The target is an anti-sigma factor antagonist from the bacterial family Petrotogaceae, and the sequence here may be just one domain of it. The site is a mostly helical surface bordered by loops, and the binder is a nanobody (VHH).

Target sequence: MDFTVDFSEKDSYYLIKVEGEIDAYHSATFKQKVKEKFAEPKFTKFVIDMSAVSYIDSAGLGAVVSLLKEARNLNKELVLAGLQSQVRKIFEMTKLDKIVKIVDTVEEA

Starting nanobody: QLQLVESGGGLVQAGGSMRLSCAASRNIDNLLMGWHRQAPGKQRELVAKIIYRLTSYADSVKGRFTISRDNTKNTVYLQMNSLKVEDTAVYYCAAEDIREIEYYWGQGTQVTVSS

In silico complex, binder last:
């Protein structure tokens, strides 16, 4: 399965759909593509749909923290949605779930 | 508020091994620890990261380098095996406090791999 990042505009927020593995190989691309979209002017809310993300490693977690820092600096809201159970457990183990908003589905964002 | 001190660098022949150490001034249990390197004329690049039992490696070092840590000594290690001339770089220890979103860097240690 290829790694993809797709951007779309919804009624009140930007949606970023990520598919594949957020690992050492893909984390720079993931980070760059999301940061580029923080410049979009219409909305301040960004929802990252991670329902097709099957794996994350420590480099991927570092990318998420970098995105949170950038969003915070730009007064943007970043929400993660649809974490698969194995990915959700990694967020809980590292306590990243305490500093990033996580919802079960994009509709709940 | 967090100091990182690297040690263990030096000169080594290609095919050899070397272990780098990074001593932290406080507990590292909840920190995202890592090694980066910067070769002459190149940008600093990620080599390896670790938090708890979760690791990651750059493709160029996978299978040859191992990141590990000893929490009782607040120390992170990089075991480098099967070294190549292209591994020559200054290696930097890094720590990220993900809860405070704070980043810390060591001073770097030179690794030189000769043919």
């Amino acid at each position: 399965m290829d790694f993809t990042v797709d951007f779309s505009e919804k009624d009140s927020y930007y949606l970023i759909k990520v598919e594949g593995e957020i690992d050492a190989y893909h984390s720079a691309t993931f980070k760059q593509k999301v940061k580029e979209k923080f410049a979009e002017p219409k909305f301040t809310k960004f929802v990252i749909d991670m329902s097709a993300v099957s794996y994350i490693d420590s480099a991927g977690l570092g990318a998420v923290v970098s995105l949170l820092k950038e969003a915070r600096n730009l007064n943007k809201e970043l929400v993660l949605a649809g974490l698969q159970s194995q990915v959700r457990k990694i967020f809980e183990m590292t306590k990243l779930d305490k500093i990033v908003k996580i919802v079960d589905t994009v509709e709940e964002a | 508020q967090l100091q990182l001190v690297e040690s263990g660098g030096g000169l080594v022949q290609a095919g050899g091994s070397m272990r780098l150490s990074c001593a932290a001034s406080r507990n590292i249990d909840n920190l995202l620890m890592g090694w980066h390197r910067q070769a002459p004329g190149k940008q600093r690049e990620l080599v390896a990261k670790i938090i708890y039992r979760l690791t990651s490696y750059a493709d160029s070092v996978k299978g040859r380098f191992t990141i590990s840590r000893d929490n009782t000594k607040n120390t992170v290690y990089l075991q480098m095996n099967s070294l190549k001339v292209e591994d020559t770089a200054v290696y930097y220890c890094a720590a990220e406090d993900i809860r405070e979103i704070e980043y810390y860097w060591g001073q770097g240690t030179q690794v030189t791999v000769s043919s």

Numbering runs sequentially along each chain and follows no antibody scheme. The target site has a stretch of small or polar residues (D57, S58, A59), a largely nonpolar patch (L61, V65, L68, I90, M93, T94, L96, I99) and several basic residues (K69, R72, K95). The nanobody starts with CDR2 against the stretch around S58 and against M93 and T94, while CDR3 reaches V65 and K69.

All structures and outcomes here are computed predictions, and none has been checked by experiment. Each step compares one variant with the running best, initially the starting nanobody.

## Step 1: Y to L at position 52

Y52 in CDR2 rests against the target's M93 and T94. Changing it to leucine probably makes no difference to predicted binding, so tyrosine stays. L52 touches the same residues, suggesting that an aliphatic side chain can cover this surface about as well as a ring.

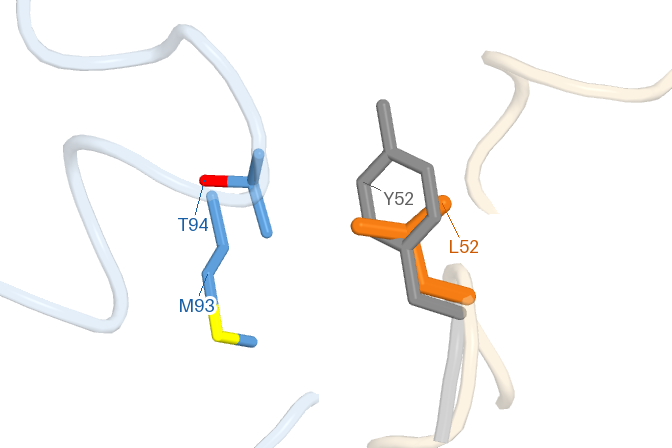
Y to L at position 52, with the old side chain in gray, the new one in orange and the target's M93 and T94 in blue. Dashes in these pictures mark polar contacts in a single prediction; the text goes by what most predictions agree on, which may be fewer bonds.

## Step 2: K to S at position 49

K49 in CDR2 lies against the target's S58 and shares a backbone hydrogen bond with it. The computed verdict on the serine variant is an improved binder, which becomes the running best.

S49 keeps the backbone bond and adds a side-chain hydrogen bond to S58. Nearby, the binder's S56 trades hydrogen bonds to S58 and A59 for one to D57. Framework L46 gains contact with the target's A59, and CDR3's I101 with V65. A short polar residue may let the surfaces settle together better than a long lysine does.

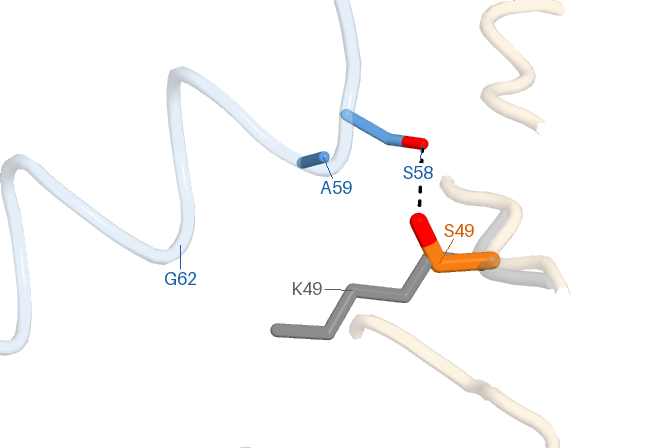
K to S at position 49, beside the target's S58, A59 and G62.

## Step 3: I to F at position 101

In the running best, I101 in CDR3 touches V65, L68, K69 and R72 along a target helix. The change to phenylalanine helps predicted binding and is carried forward.

F101 retains those contacts, reaches the target's I99 and forms a backbone hydrogen bond with K69. The larger ring likely fills this space more fully. Although lysine and arginine have charged tips, their hydrocarbon stems offer good packing surfaces.

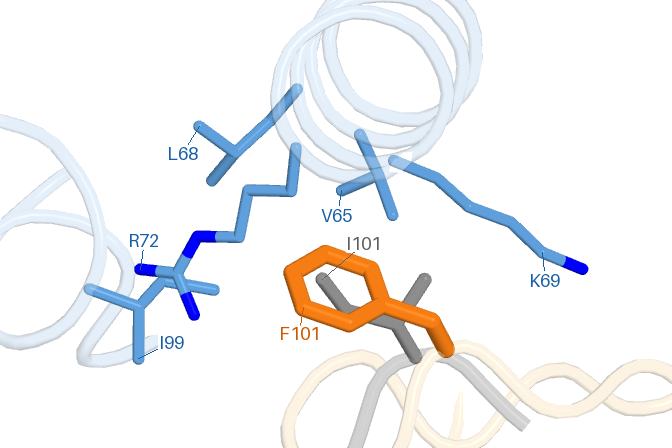
I to F at position 101, with the target's V65, L68, K69, R72 and I99.

## Step 4: I to P at position 98

I98 in CDR3 contacts the target's V65. Proline leaves modelled binding essentially unchanged, and isoleucine is retained. P98 touches both V65 and L96, and the binder's Y52 gains contact with the target's K95. Extra contacts do not necessarily make a better design.

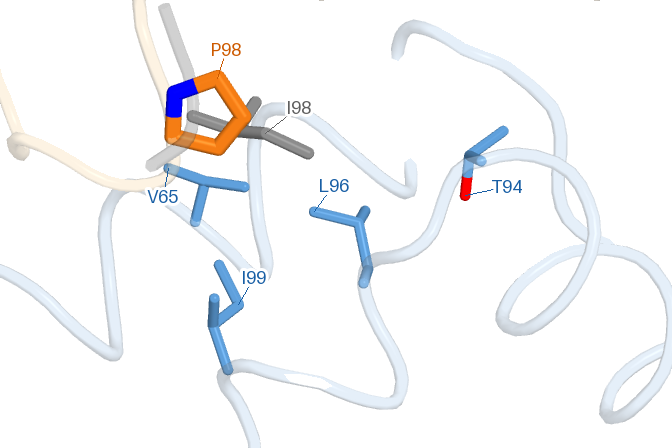
I to P at position 98, near the target's V65, T94, L96 and I99.

## Step 5: F to V at position 101

The binder's F101 spans the target's V65, L68, K69, R72 and I99. Valine in its place is predicted to weaken binding greatly, so phenylalanine stays.

V101 reaches only K69 and lacks the backbone hydrogen bond. The binder's Y103 gains a hydrogen bond to the target's backbone at S66, but this apparently cannot replace the ring's broad packing.

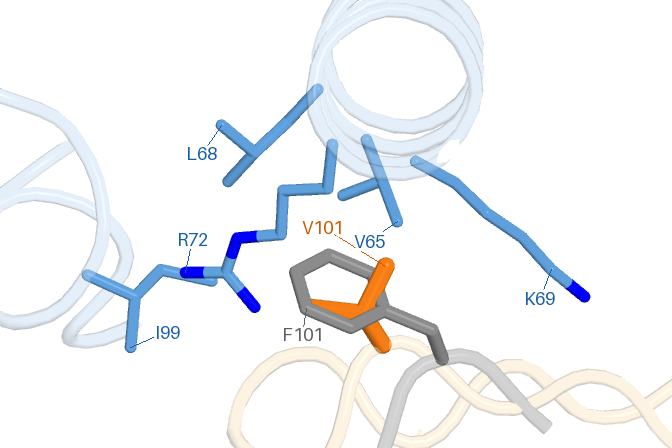
F to V at position 101, with the target's V65, L68, K69, R72 and I99.

## Step 6: I to T at position 51

I51 in CDR2 sits against the target's T94. For threonine, the computed call is much worse, and the edit is dropped.

T51 still touches T94 and now hydrogen-bonds to the target's S58. The binder's S49 gains a bond to the backbone of A59, but both S49 and S56 lose their backbone bonds to S58. The new hydroxyl seems to disturb an existing network that the nonpolar isoleucine leaves intact.

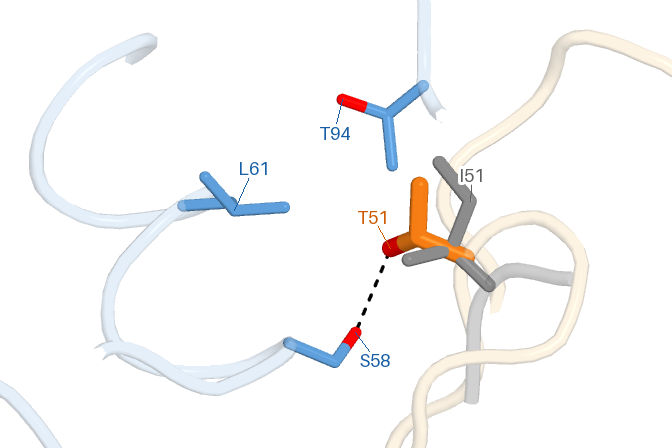
I to T at position 51, beside the target's S58, L61 and T94.

## Step 7: S to E at position 56

S56 in CDR2 nestles against the target's D57, S58 and A59, hydrogen-bonding to D57 and, through the backbone, to S58. Glutamate is expected to impair binding severely and is not kept.

The variant cannot be placed reliably on the target, so its contacts are unknown. A longer, negative side chain would plausibly crowd this spot and repel D57.

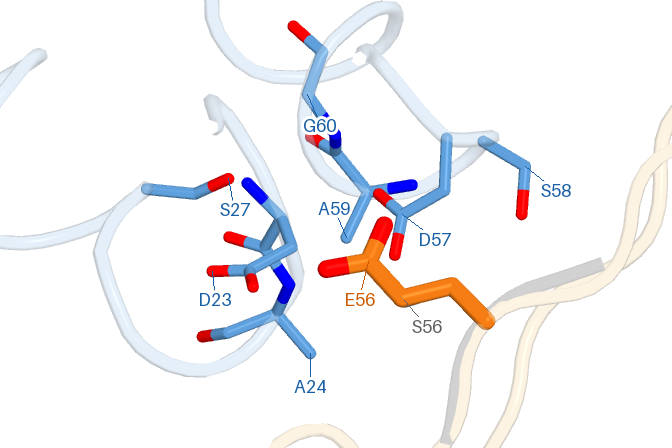
S to E at position 56, overlaid on the earlier design's pose, near the target's A24, D57, S58 and A59.

## Step 8: E to A at position 96

E96 in CDR3 leans on the target's V65. The alanine variant is predicted to be a poorer binder, and glutamate remains. A96 makes no consistent contact with the target, probably because a methyl group is too short to reach V65.

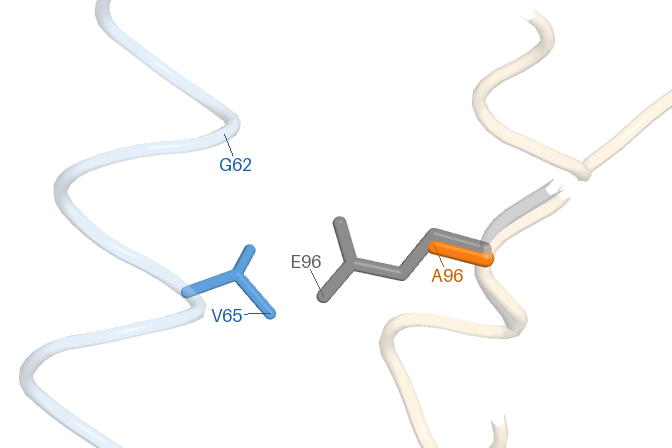
E to A at position 96, with the target's G62 and V65.

## Step 9: F to Q at position 101

The ring of the binder's F101 lies among the target's V65, L68, K69, R72 and I99. The change to glutamine badly hurts predicted binding and is discarded.

No dependable arrangement of the complex emerges. Taken with isoleucine and valine, the result suggests that this position needs both bulk and a nonpolar surface, which a flexible amide side chain supplies poorly.

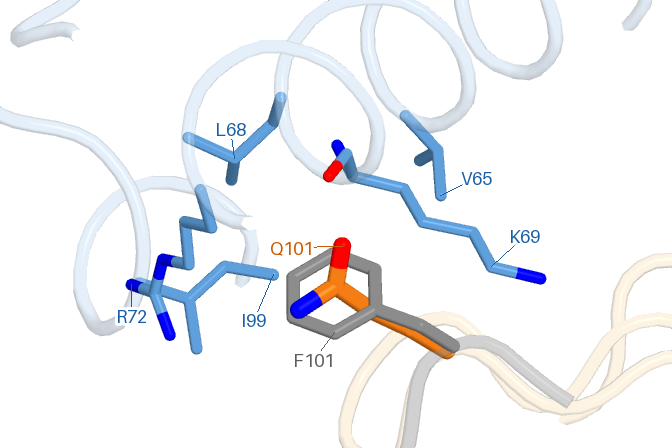
F to Q at position 101, overlaid on the earlier design's pose, with the target's V65, L68, K69, R72 and I99.

## Step 10: Y to W at position 57

Y57 in CDR2 only grazes the target's A24. Tryptophan weakens modelled binding, so tyrosine stays.

W57 is just as peripheral, but other contacts shift. The binder's S56 moves a hydrogen bond from D57 to S58 while losing its packing against S58. In CDR3, E96 leaves the target's V65 and R99 meets the target's I99. The bulkier ring may do its harm indirectly, by changing how the nanobody sits.

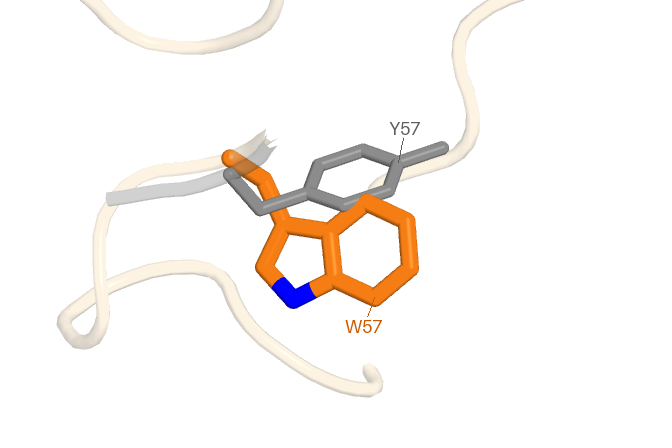
Y to W at position 57, with no target residue close enough to draw.

## Step 11: Y to M at position 57

Methionine now replaces the binder's Y57, at the fringe of the target's A24. Binding is predicted to stay about the same, and the running best is unchanged. M57 also just brushes A24, so an aromatic ring appears unnecessary here.

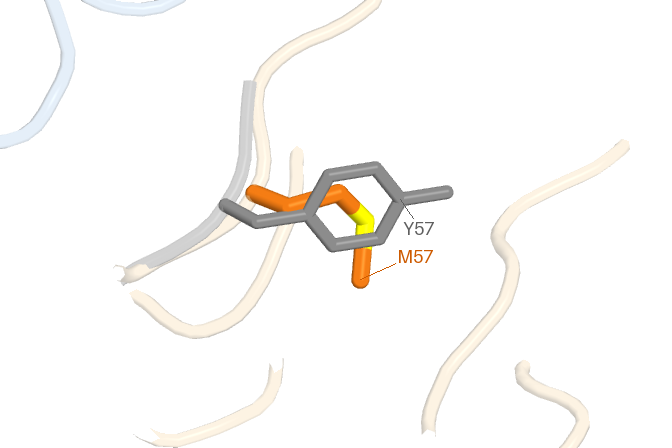
Y to M at position 57, with no target residue in drawing range.

## Step 12: S to Y at position 49

S49 in CDR2 holds the target's S58 through backbone and side-chain hydrogen bonds. Tyrosine is computed to be far worse, and serine is kept.

The variant's position on the target is uncertain. Since serine outranks both lysine and tyrosine, limited room beside S58 is a likely explanation.

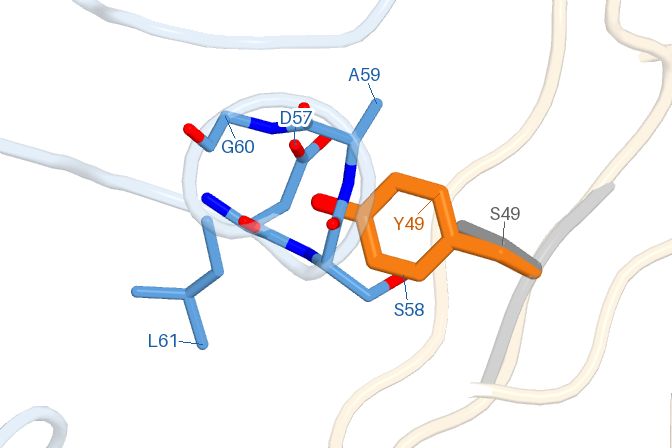
S to Y at position 49, overlaid on the earlier design's pose, beside target residues D57 through L61.

## Step 13: Y to A at position 52

The binder's Y52 covers the target's M93 and T94. Trimming it to alanine is expected to impair binding, and the edit is set aside. A52 has no lasting contact with the target. As leucine serves about as well as tyrosine, what seems to matter is enough nonpolar bulk to reach this surface.

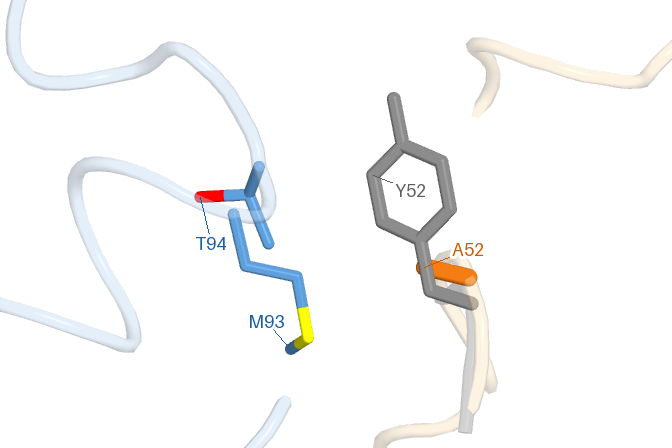
Y to A at position 52, with the target's M93 and T94.

## Step 14: S to Y at position 56

The binder's S56 fits against the target's D57, S58 and A59, with hydrogen bonds to D57 and S58. The predicted verdict on tyrosine is a greatly impaired binder, so serine stays.

There is no trustworthy structure from which to read contacts. Neutral tyrosine and charged glutamate both fare badly, which points to size or lost hydrogen bonds as the shared problem.

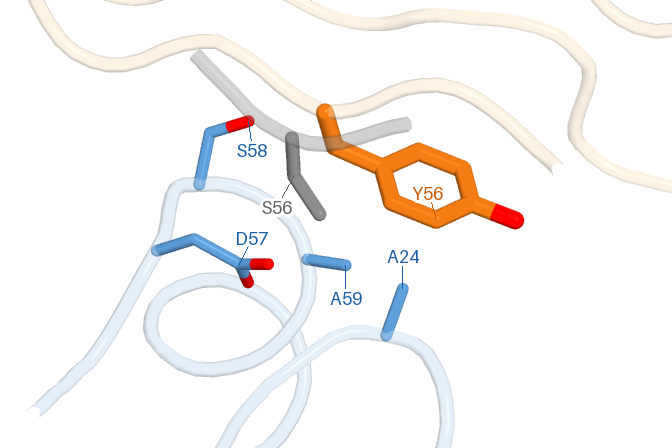
S to Y at position 56, near the target's A24, D57, S58 and A59.

## Step 15: Y to F at position 57

This edit removes the hydroxyl from the binder's Y57, which scarcely meets the target's A24. The change is neutral for predicted binding and is not adopted. F57 keeps the same marginal contact, suggesting that the hydroxyl contributes little.

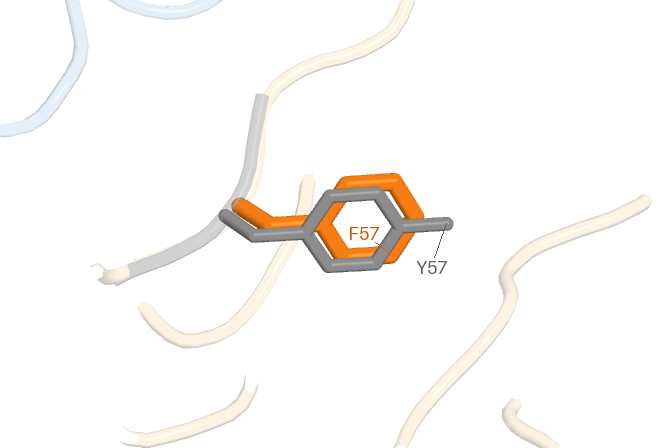
Y to F at position 57, with no target residue near enough to show.

## Step 16: R to Q at position 99

R99 in CDR3 has no stable target contact in the running best, though in the starting design it lies near the target's K95, another positive charge. Glutamine strengthens modelled binding and joins the running best.

Q99 forms a hydrogen bond to the backbone of K95. The gain may come from this bond, from removing a positive charge near the lysine, or from both.

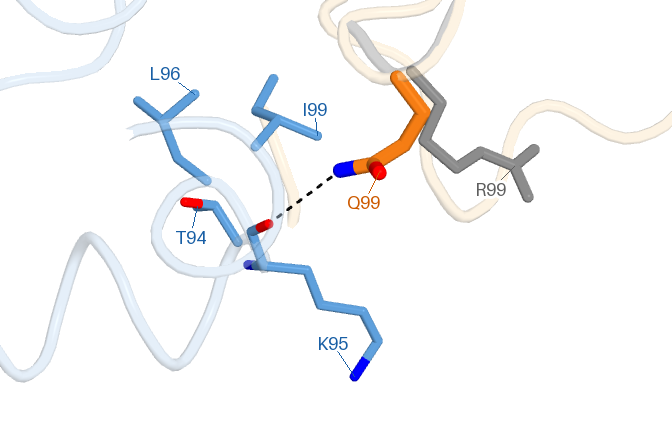
R to Q at position 99, with the target's T94, K95, L96 and I99.

## Step 17: Q to T at position 99

The binder's Q99 hydrogen-bonds to the target's backbone at K95. Threonine is predicted to weaken binding, so glutamine stays.

T99 loses that bond and only skims the target's I99. Threonine is also neutral and polar, so glutamine's advantage over it probably lies in its longer reach.

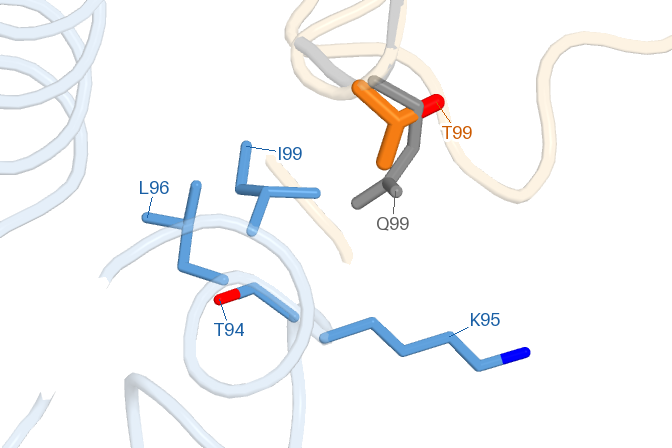
Q to T at position 99, with the target's T94, K95, L96 and I99.

## What this target wants from a binder

The overall best is the variant from step 16, carrying K to S at position 49, I to F at position 101 and R to Q at position 99. Its predicted binding is far better than that of the starting nanobody, and its interface is modelled with confidence.

Final nanobody: QLQLVESGGGLVQAGGSMRLSCAASRNIDNLLMGWHRQAPGKQRELVASIIYRLTSYADSVKGRFTISRDNTKNTVYLQMNSLKVEDTAVYYCAAEDIQEFEYYWGQGTQVTVSS

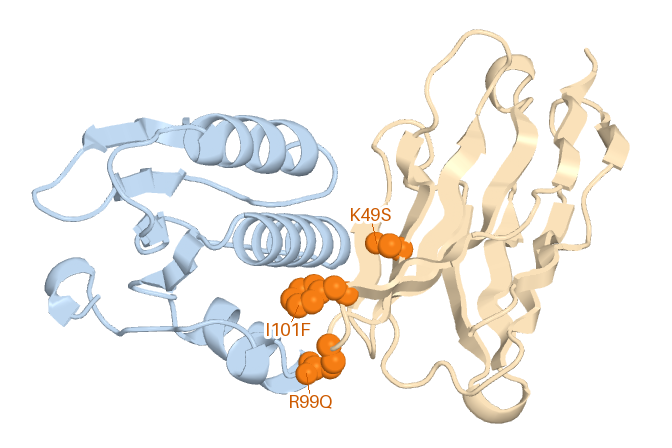
The final complex, with the target in pale blue, the binder in pale orange and the side chains that differ from the start as orange spheres.

In CDR2, the predictions favor serines at positions 49 and 56, small enough to hydrogen-bond closely with the target around D57 and S58. They prefer nonpolar isoleucine at 51, against T94, and a sizeable side chain such as tyrosine or leucine at 52, over M93 and T94. The binder's L46, R53 and L54 also contact the target, but no variant tests them.

In CDR3, the predictions favor a large nonpolar ring at 101, against the target's V65, L68, K69, R72 and I99, and a neutral side chain at 99 long enough to bond to the backbone of K95. Glutamate is preferred to alanine at binder position 96, while 98 accepts isoleucine or proline.

The costliest predicted choices are large residues at binder positions 49 and 56, threonine at 51, and a small or polar residue at 101. Also disfavored are alanine at 52, arginine or threonine at 99, and tryptophan at the otherwise tolerant position 57.